# An antibody against an acidic face of a DUF6894 protein

One aspartate stands out on this target, a DUF6894 family protein from Mesorhizobium. It sits in a loop that both chains of the starting antibody Fv touch, on a surface that mixes acidic and hydrophobic side chains. All structures and binding effects described here are computed predictions, not measurements.

Target: MAHGTTSSPPNLGLESLTDSRNNMPRYFLDLYNGDGLTVDREGQVFDTRERLRREAIRILPDIVRDEILEGDRTAITVKVRDENGRQVFEASLVVSSGWCD

Starting design: VH: QVQLVQSGGGVVQPRRSLRLSCAASGFLVDLQYMHWVRQAPGKGLEWVAVIEKGGGDKYYADSVKGRFTVSRDNSKNTLYLQMNSLRAEDTSVYYCARDKRYKLLPGQYVIHLNTWGQGTLVTVSS VL: QPVLTQPPSASGSPGQRVTISCSGSSSNIGSFDVNWYQQLPGTAPKLLIYSNADRRSGVPDRFSGSKSGTSASLAISGLQSEDEAVYYCAAPDSSNPSVWVFGGGTKLTVL

Modelled complex:
């Protein structure tokens, strides 16, 4: 089954990522934050979309904890690439703060 | 914005003491690993000391162990280096630096000294 | 004995490519990512490259880093006069990952 079909998305993350030979493809989680772009060169394998989504999102709180105090606005993003370099998922955490006068 | 502003340097006689200060803004010093790194005139960078985030475990270069103490005052958001029993070879520009560490993936960490103070010259001479 | 070894100097003409080597051991470069710092005359060091090859925000893409085994390299293409600086490699050490080891520094001269 191919991602990006024009039909409705019938599966919200339980769809298998394993190919017909039961091999799990490798995905790369790149981080965009205040330091710059941190490229994931090792990658990680996932068997379902929900596990991929959960891992990409789970990274954000740990990283933002120290960065959220570095000013009025913090934005960090994880972009997930497949083995062909195509972006297949994206998650962002944005914090804005300010005094209310 | 993230900034480290240093003070407390100067000329001092051997065997005397001096305390360096490094005031932080834009982040909290107790939530980061904080380092002192020095550079003797015309020489390279030499790591001196670290105070870890949280519990504040401290480590020192052998050349300063027992003589220098790193500490912080969280209420003033300031890092200190107490230098006792100073020697001529301690003459250096002293930098404070923030070590930003975070786990990206299992077994993959990002670790770097991403913010440095402007440097404070300490000259130890008779 | 210096833990990370760099050539003491390097030079190139404007527009050329120069590389700066950094040699370590299994306890540092072999176990941890390498960072590169640029120190312009009279200023504090600045983080240039982290995680072996990732550029700090604002660093031009003509700066690149790589690592192989226990060695690392910083490459500067399209050399410009403002690149004249001292460059340091650095890494943690497996005996105590809270501690940094530095290279001796490489003074880059732009001819």
């Amino acid at each position: 089954m191919a991602h990006g079909t024009t039909s409705s998305p019938p599966n919200l993350g339980l769809e298998s990522l394993t190919d017909s030979r039961n091999n799990m493809p490798r995905y790369f989680l790149d981080l965009y934050n205040g330091d710059g772009l941190t490229v994931d060169r090792e990658g990680q394998v996932f068997d379902t979309r929900e596990r991929l989504r959960r891992e990409a999102i789970r990274i954000l709180p740990d990283i933002v904890r120290d960065e959220i105090l570095e000013g009025d606005r913090t934005a960090i993003t994880v972009k997930v690439r497949d083995e062909n370099g195509r972006q297949v998922f994206e998650a962002s955490l944005v914090v804005s703060s300010g005094w209310c006068d | 914005q993230v900034q480290l502003v240093q003070s407390g340097g100067g000329v001092v006689q051997p065997r005397r003491s001096l305390r360096l200060s490094c005031a932080a803004s834009g982040f909290l010093v107790d939530l980061q690993y904080m380092h002192w790194v020095r550079q003797a005139p015309g020489k390279g960078l030499e790591w001196v000391a670290v105070i870890e985030k949280g519990g504040g475990d401290k480590y020192y270069a052998d050349s300063v162990k027992g003589r220098f103490t790193v500490s912080r005052d969280n209420s003033k958001n300031t890092l200190y280096l107490q230098m006792n029993s100073l020697r001529a070879e301690d003459t250096s520009v002293y930098y404070c630096a923030r070590d930003k560490r975070y786990k990206l993936l299992p077994g993959q960490y990002v670790i770097h000294l991403n913010t440095w103070g402007q440097g404070t010259l300490v000259t130890v001479s008779s | 004995q210096p833990v990370l070894t760099q050539p003491p100097s390097a030079s190139g003409s404007p527009g050329q490519r120069v590389t700066i080597s950094c040699s370590g051991s299994s306890s540092n470069i072999g176990s941890f990512d390498v960072n590169w710092y640029q120190q312009l005359p009279g200023t504090a060091p600045k983080l240039l490259i982290y995680s072996n090859a990732d550029r700090r925000s604002g660093v031009p893409d003509r700066f690149s880093g790589s690592k192989s085994g226990t060695s690392a390299s910083l490459a500067i293409s399209g050399l410009q006069s403002e690149d004249e600086a001292v460059y340091y490699c650095a890494a943690p050490d497996s005996s105590n990952p809270s501690v940094w080891v530095f290279g001796g520094g490489t003074k880059l001269t732009v001819l």

That aspartate is Asp35. Numbering runs sequentially along each chain and follows no antibody scheme. Each mutant is made from the working design, the best so far, and compared with it.

## Heavy CDR-H3 and the target's Asp35 loop

How would you describe the impact of heavy K100R + H112R on binding?

Result: Strongly negative, by prediction. Heavy Lys100 forms salt bridges with the target's Asp35, Glu67 and Glu70, and heavy His112 hydrogen-bonds to Asp35. The mutant cannot be placed reliably on the target. Arginine suits acids in principle, so its bulk may be the trouble at either position.

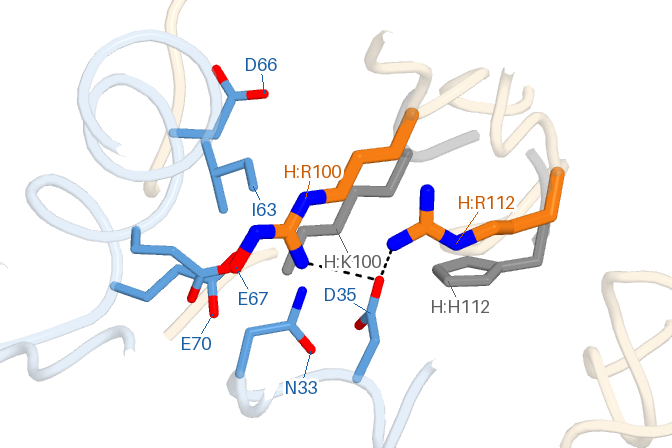
Heavy K100R + H112R near the target's Asp35, Glu67 and Glu70, with old side chains gray, new ones orange and target residues blue. Dashes in these pictures mark polar contacts in a single prediction; the discussion ignores those that don't recur across predictions.

Does heavy L104G + P106T make the antibody a weaker binder?

Result: Not weaker; about equivalent in the model. Heavy Leu104 rests against the target's Leu31, which glycine only grazes. Heavy Pro106 brushes the target, and threonine makes no lasting contact. The antibody shifts, heavy Lys100 leaves Asp35, and heavy Gln32 gains a hydrogen bond to Glu70, perhaps in compensation. The starting design stays.

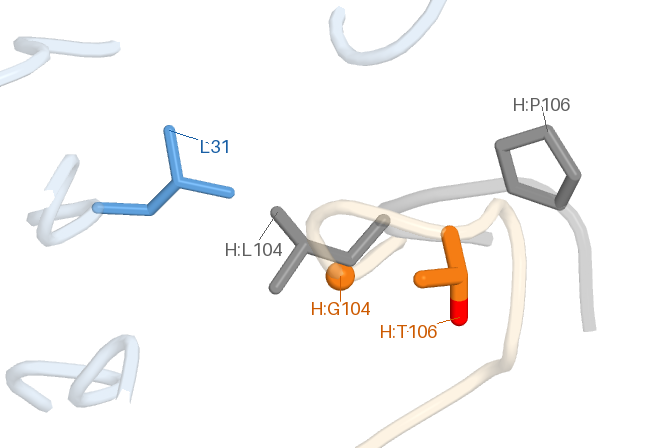
Heavy L104G + P106T near the target's Leu31, with the old binder laid onto the new pose.

Is heavy Y102K + light Y50L better, worse or a tie?

Result: Far worse, as predicted binding goes. Heavy Tyr102 lies against the target's Leu31 and Ile63 and hydrogen-bonds to Asn33 and Asp35. Light Tyr50, in the framework, covers Asp35 and Thr38 and hydrogen-bonds to Thr38 and the Leu37 backbone. Neither replacement offers both ring and hydroxyl, and no dependable complex emerges, though the blame cannot be divided.

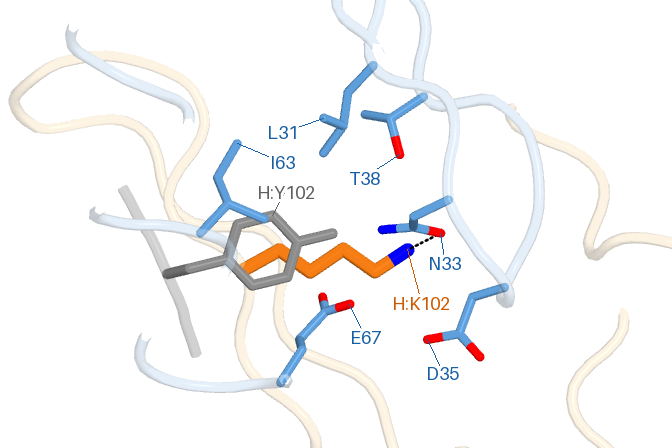
Heavy Y102K near the target's Leu31, Asn33, Asp35 and Ile63.

What is the impact of heavy L31V + Y102R?

Result: Negative, the model suggests. Heavy Arg102 forms a salt bridge with Asp35 and still touches Ile63, but gives up tyrosine's contacts with the target's Leu31 and Asn33. Heavy Val31 loses leucine's faint touch on Asp66 and Leu69. Added charge may be a poor trade for a ring in this partly hydrophobic spot.

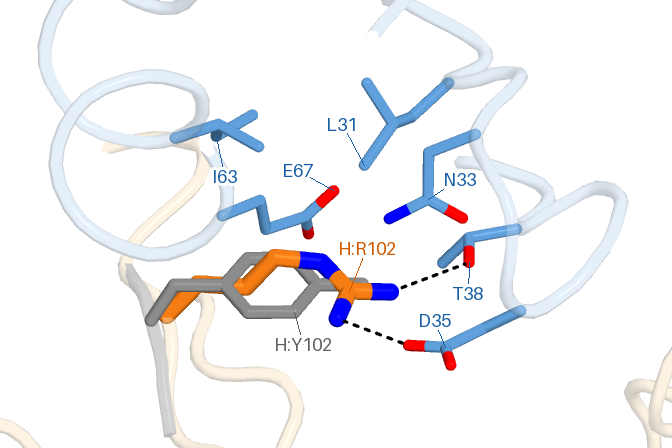
Heavy Y102R near the target's Leu31, Asn33, Asp35 and Ile63.

## The tip of CDR-H3 and the flanking loops

Would heavy Q32R + P106R weaken binding?

Result: No; it is predicted to strengthen it. In CDR-H1, heavy Gln32 only skims Asp66, whereas arginine forms a salt bridge with Glu70. Heavy Arg106 replaces a nearly idle proline, pairing with Asp40 and Glu42 and hydrogen-bonding to Gln44. Both place positive charge beside target acids, so either could account for the gain. This mutant becomes the working design.

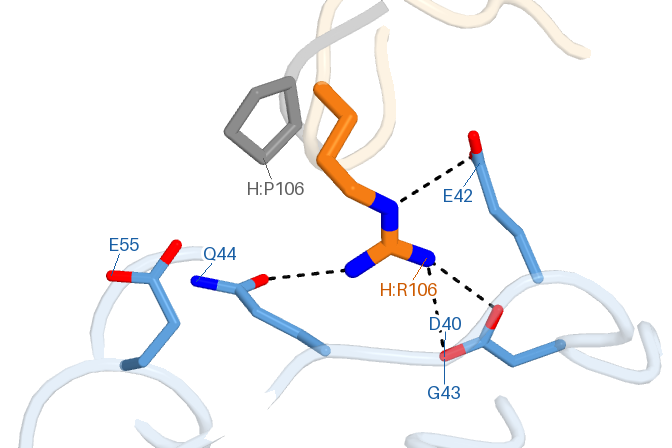
Heavy P106R near the target's Asp40, Glu42, Gly43 and Gln44.

How would you tag light D54G: better, worse or tie?

Result: Worse, by prediction. Light Asp54, in CDR-L2, touches the target's Thr38, hydrogen-bonds to the Val39 backbone and forms a salt bridge with Arg41. Glycine merely brushes Leu37, and hydrogen bonds gained elsewhere do not make up the loss. Even this acidic face has a place for a negative side chain.

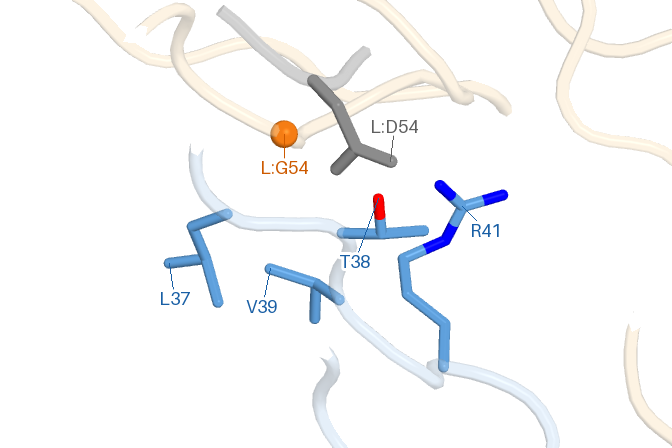
Light D54G near the target's Thr38, Val39 and Arg41.

How would you describe the effect of heavy R32K + L105F?

Result: Positive, in the model. Heavy Lys32 keeps the Glu70 salt bridge and adds a hydrogen bond to the Asp66 backbone. Heavy Phe105 keeps leucine's contacts with the target's Leu29, Glu55 and Ile59 and also reaches Val78. The ring plausibly fills this hollow between helix and strands more completely, although the pair shares the credit. Both substitutions join the working design.

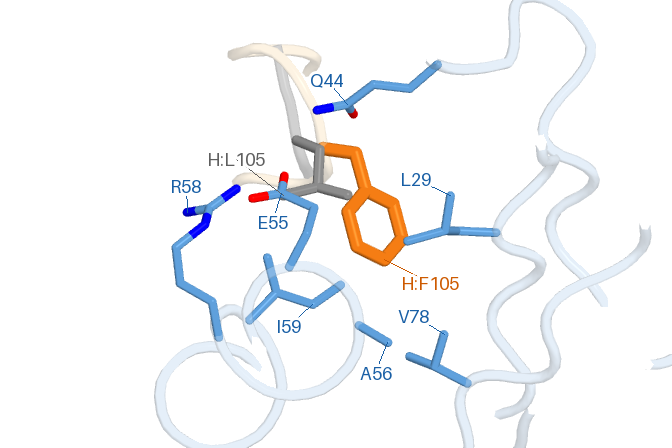
Heavy L105F near the target's Leu29, Glu55, Ile59 and Val78.

Might heavy G26S + F105L make a weaker binder?

Result: Yes, a weaker one is predicted. Heavy Leu105 retains Leu29 and Glu55 but loses Ile59 and Val78. Heavy Ser26 gives up glycine's slight contact with Leu69 and Glu70, and heavy Arg98 loses its Glu70 salt bridge. Either substitution could be responsible.

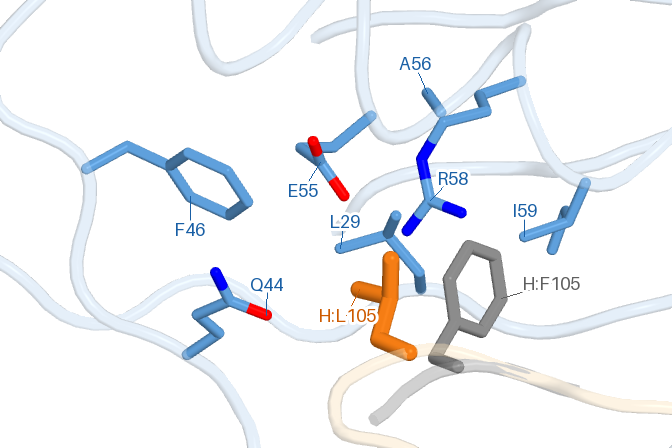
Heavy F105L near the target's Leu29, Glu55 and Ile59.

Better, worse or tie for heavy F105Y + light Y50N?

Result: Far worse, according to the model, which finds no trustworthy placement. Tyrosine at heavy 105 would bring a hydroxyl toward the target's hydrophobic Leu29, Ile59 and Val78. Asparagine at light 50 removes the ring that lies over Asp35 and Thr38. Both are plausible costs, and this mutant cannot separate them.

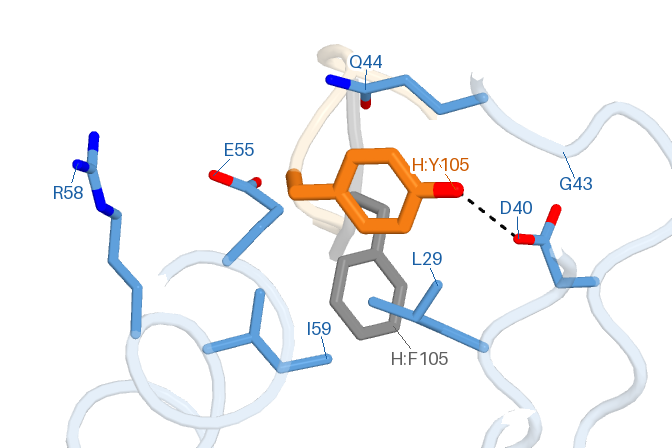
Heavy F105Y near the target's Leu29, Glu55 and Ile59.

## Around the target's Glu67 and Glu70, and across the interface

What impact does heavy K100Y + R101K have?

Result: A negative one is predicted. Heavy Tyr100 hydrogen-bonds to Asn33 and Glu67, but being neutral it cannot reproduce lysine's salt bridges with Asp35 and Glu67. Heavy Arg101 only grazes Asp66, and lysine there makes no stable contact. The lost charge at heavy 100 seems the likelier cause.

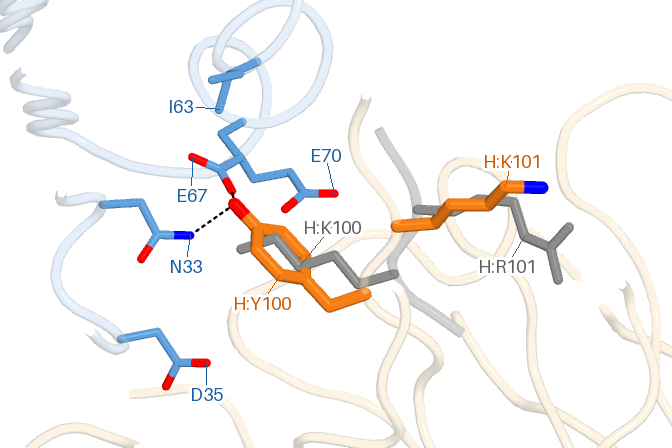
Heavy K100Y + R101K near the target's Asn33, Asp35 and Glu67.

Could you tell me whether heavy G26R + light Y50P weakens binding?

Result: Not weaker, just about equivalent by prediction. Where glycine only skims the target, heavy Arg26 lies against Glu70 and hydrogen-bonds to its backbone. Light Pro50 loses all of tyrosine's steady contacts. A gain may cancel a loss here, but light Tyr50 is evidently not indispensable. The working design is unchanged.

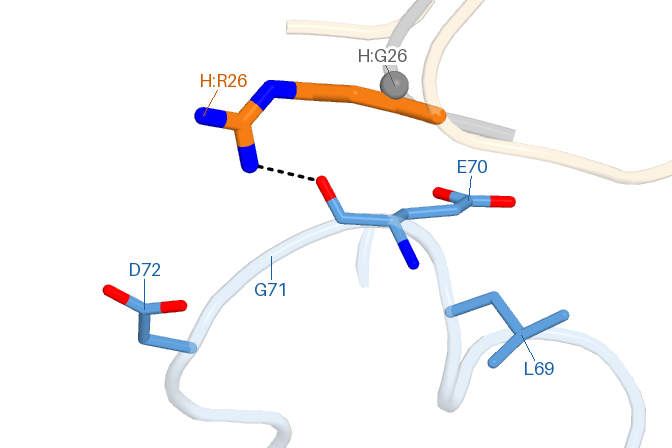
Heavy G26R near the target's Leu69, Glu70 and Gly71.

Which tag fits heavy R98H + light Y50N: better, worse or tie?

Result: Worse, and by a large predicted margin. Heavy His98, shorter than arginine and mostly uncharged, loses the Glu70 salt bridge. Light Asn50 keeps only a faint touch on Thr38, and heavy His112 loses its hydrogen bond to Asp35. Loosening separate parts of the interface at once may explain the size of the drop.

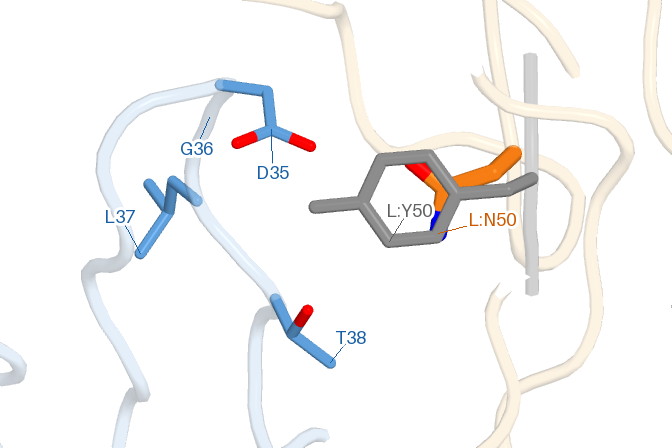
Light Y50N near the target's Asp35, Leu37 and Thr38.

How would you describe the impact of heavy F105L alone?

Result: Negative, in the prediction. Heavy Leu105 touches Leu29, Glu55 and Ile59 but falls short of Val78, and neighbouring heavy Leu104 comes off the target's Leu31. With no other substitution involved, this shows that the model prefers phenylalanine here, probably for its fuller packing.

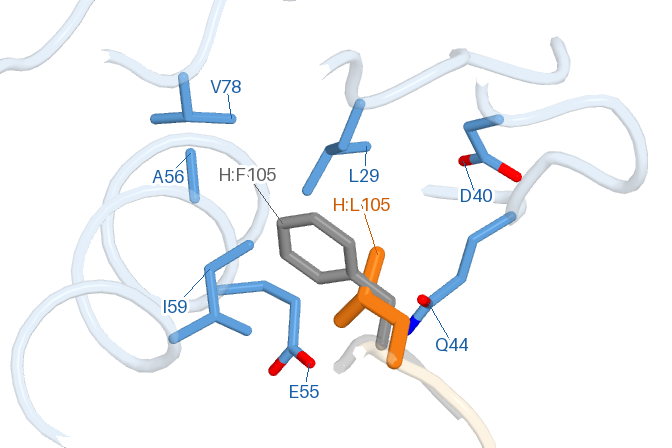
Heavy F105L near the target's Leu29, Glu55, Ile59 and Val78.

Does heavy F27Q give a weaker binder?

Result: Yes, far weaker as modelled. Heavy Phe27 hardly touches Leu69 and Glu70, so its direct contacts do not explain the drop. With glutamine the antibody shifts, and heavy Leu28, Lys32 and Arg98 lose their respective holds on Leu69, Asp66 and Glu70. The ring may support the shape of CDR-H1, thereby positioning its neighbours.

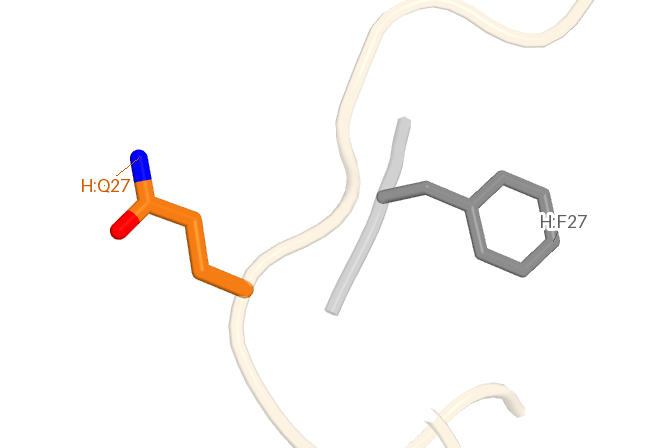
Heavy F27Q, with the old binder laid onto the new pose and no target residue close enough to draw.

## The target's loop from Gly34 to Gln44

Is heavy R106H + N114R a better design, a worse one or a tie?

Result: Worse, by prediction. Heavy His106 stays against the loop and hydrogen-bonds to Asp40, but arginine's salt bridges with Asp40 and Glu42 are gone. Heavy Arg114 improves on asparagine's marginal contact, pairing with Asp35 and hydrogen-bonding to the Gly34 backbone. Another charge at the already well-attended Asp35 may not repay the loss at heavy 106.

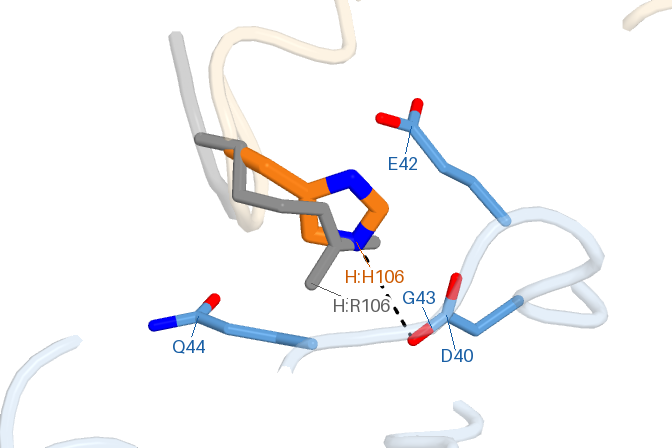
Heavy R106H near the target's Asp40, Glu42, Gly43 and Gln44.

What effect does heavy F105R have on binding?

Result: A negative one, the model indicates. Heavy Arg105 abandons phenylalanine's hollow for Asp40 and Gln44, forming a salt bridge with Asp40. Heavy Arg106 meanwhile loses its bonds to Asp40, Glu42 and Gln44. The arginines appear to compete for one acidic patch while the hydrophobic one goes unfilled.

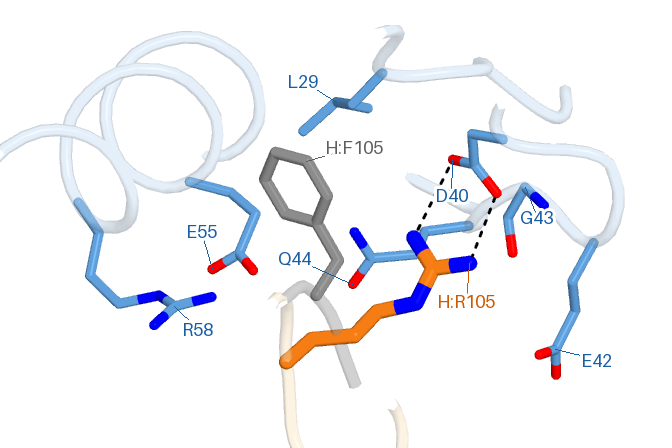
Heavy F105R near the target's Leu29, Asp40, Glu42 and Gln44.

Would light R56Y make the antibody a weaker binder?

Result: Not weaker; stronger, in fact, by prediction. Despite its complementary charge, light Arg56 in CDR-L2 scarcely touches Asp35 in the working design. Tyrosine settles against that residue, suggesting that a flat ring serves better here than a flexible charged chain. This substitution is kept.

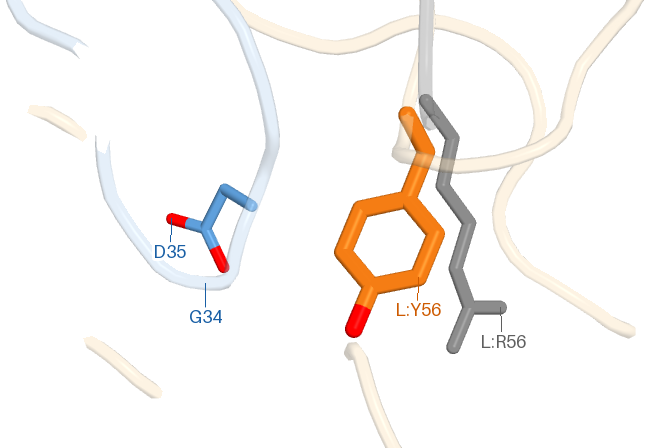
Light R56Y near the target's Gly34 and Asp35.

## The whole interface

The best design carries heavy Q32K + L105F + P106R and light R56Y. It is predicted to bind far better than the starting design, and its interface is modelled with confidence.

Final design: VH: QVQLVQSGGGVVQPRRSLRLSCAASGFLVDLKYMHWVRQAPGKGLEWVAVIEKGGGDKYYADSVKGRFTVSRDNSKNTLYLQMNSLRAEDTSVYYCARDKRYKLFRGQYVIHLNTWGQGTLVTVSS VL: QPVLTQPPSASGSPGQRVTISCSGSSSNIGSFDVNWYQQLPGTAPKLLIYSNADRYSGVPDRFSGSKSGTSASLAISGLQSEDEAVYYCAAPDSSNPSVWVFGGGTKLTVL

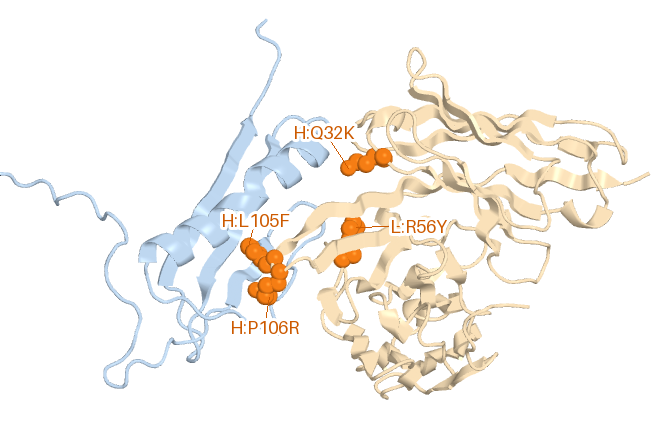
The final complex, with the target pale blue, the binder pale orange and side chains that differ from the start as orange spheres.

What does this target want? The predictions favor well-placed positive charges: heavy Lys100 between the target's Asp35 and Glu67, heavy Arg98 at Glu70, heavy Lys32 by Asp66, and heavy Arg106 at Asp40 and Glu42. Most of this evidence comes from paired substitutions, so individual shares remain uncertain. The target's Arg41 calls for the opposite charge, supplied by light Asp54.

The predictions also favor aromatic rings: heavy Phe105 against Leu29, Ile59 and Val78, heavy Tyr102 across Leu31, Ile63 and Asn33, and light Tyr56 on Asp35. Heavy His112 and light Tyr50 complete the contacts around Asp35, although the latter can be lost in one pairing without a net cost.

They argue against shrinking or charging heavy 105, removing the light 54 side chain, and making heavy Phe27 polar, however little it touches the target. They also discourage adding arginine simply because the surface is acidic, since a new salt bridge can come at the expense of useful packing or an existing charge pair.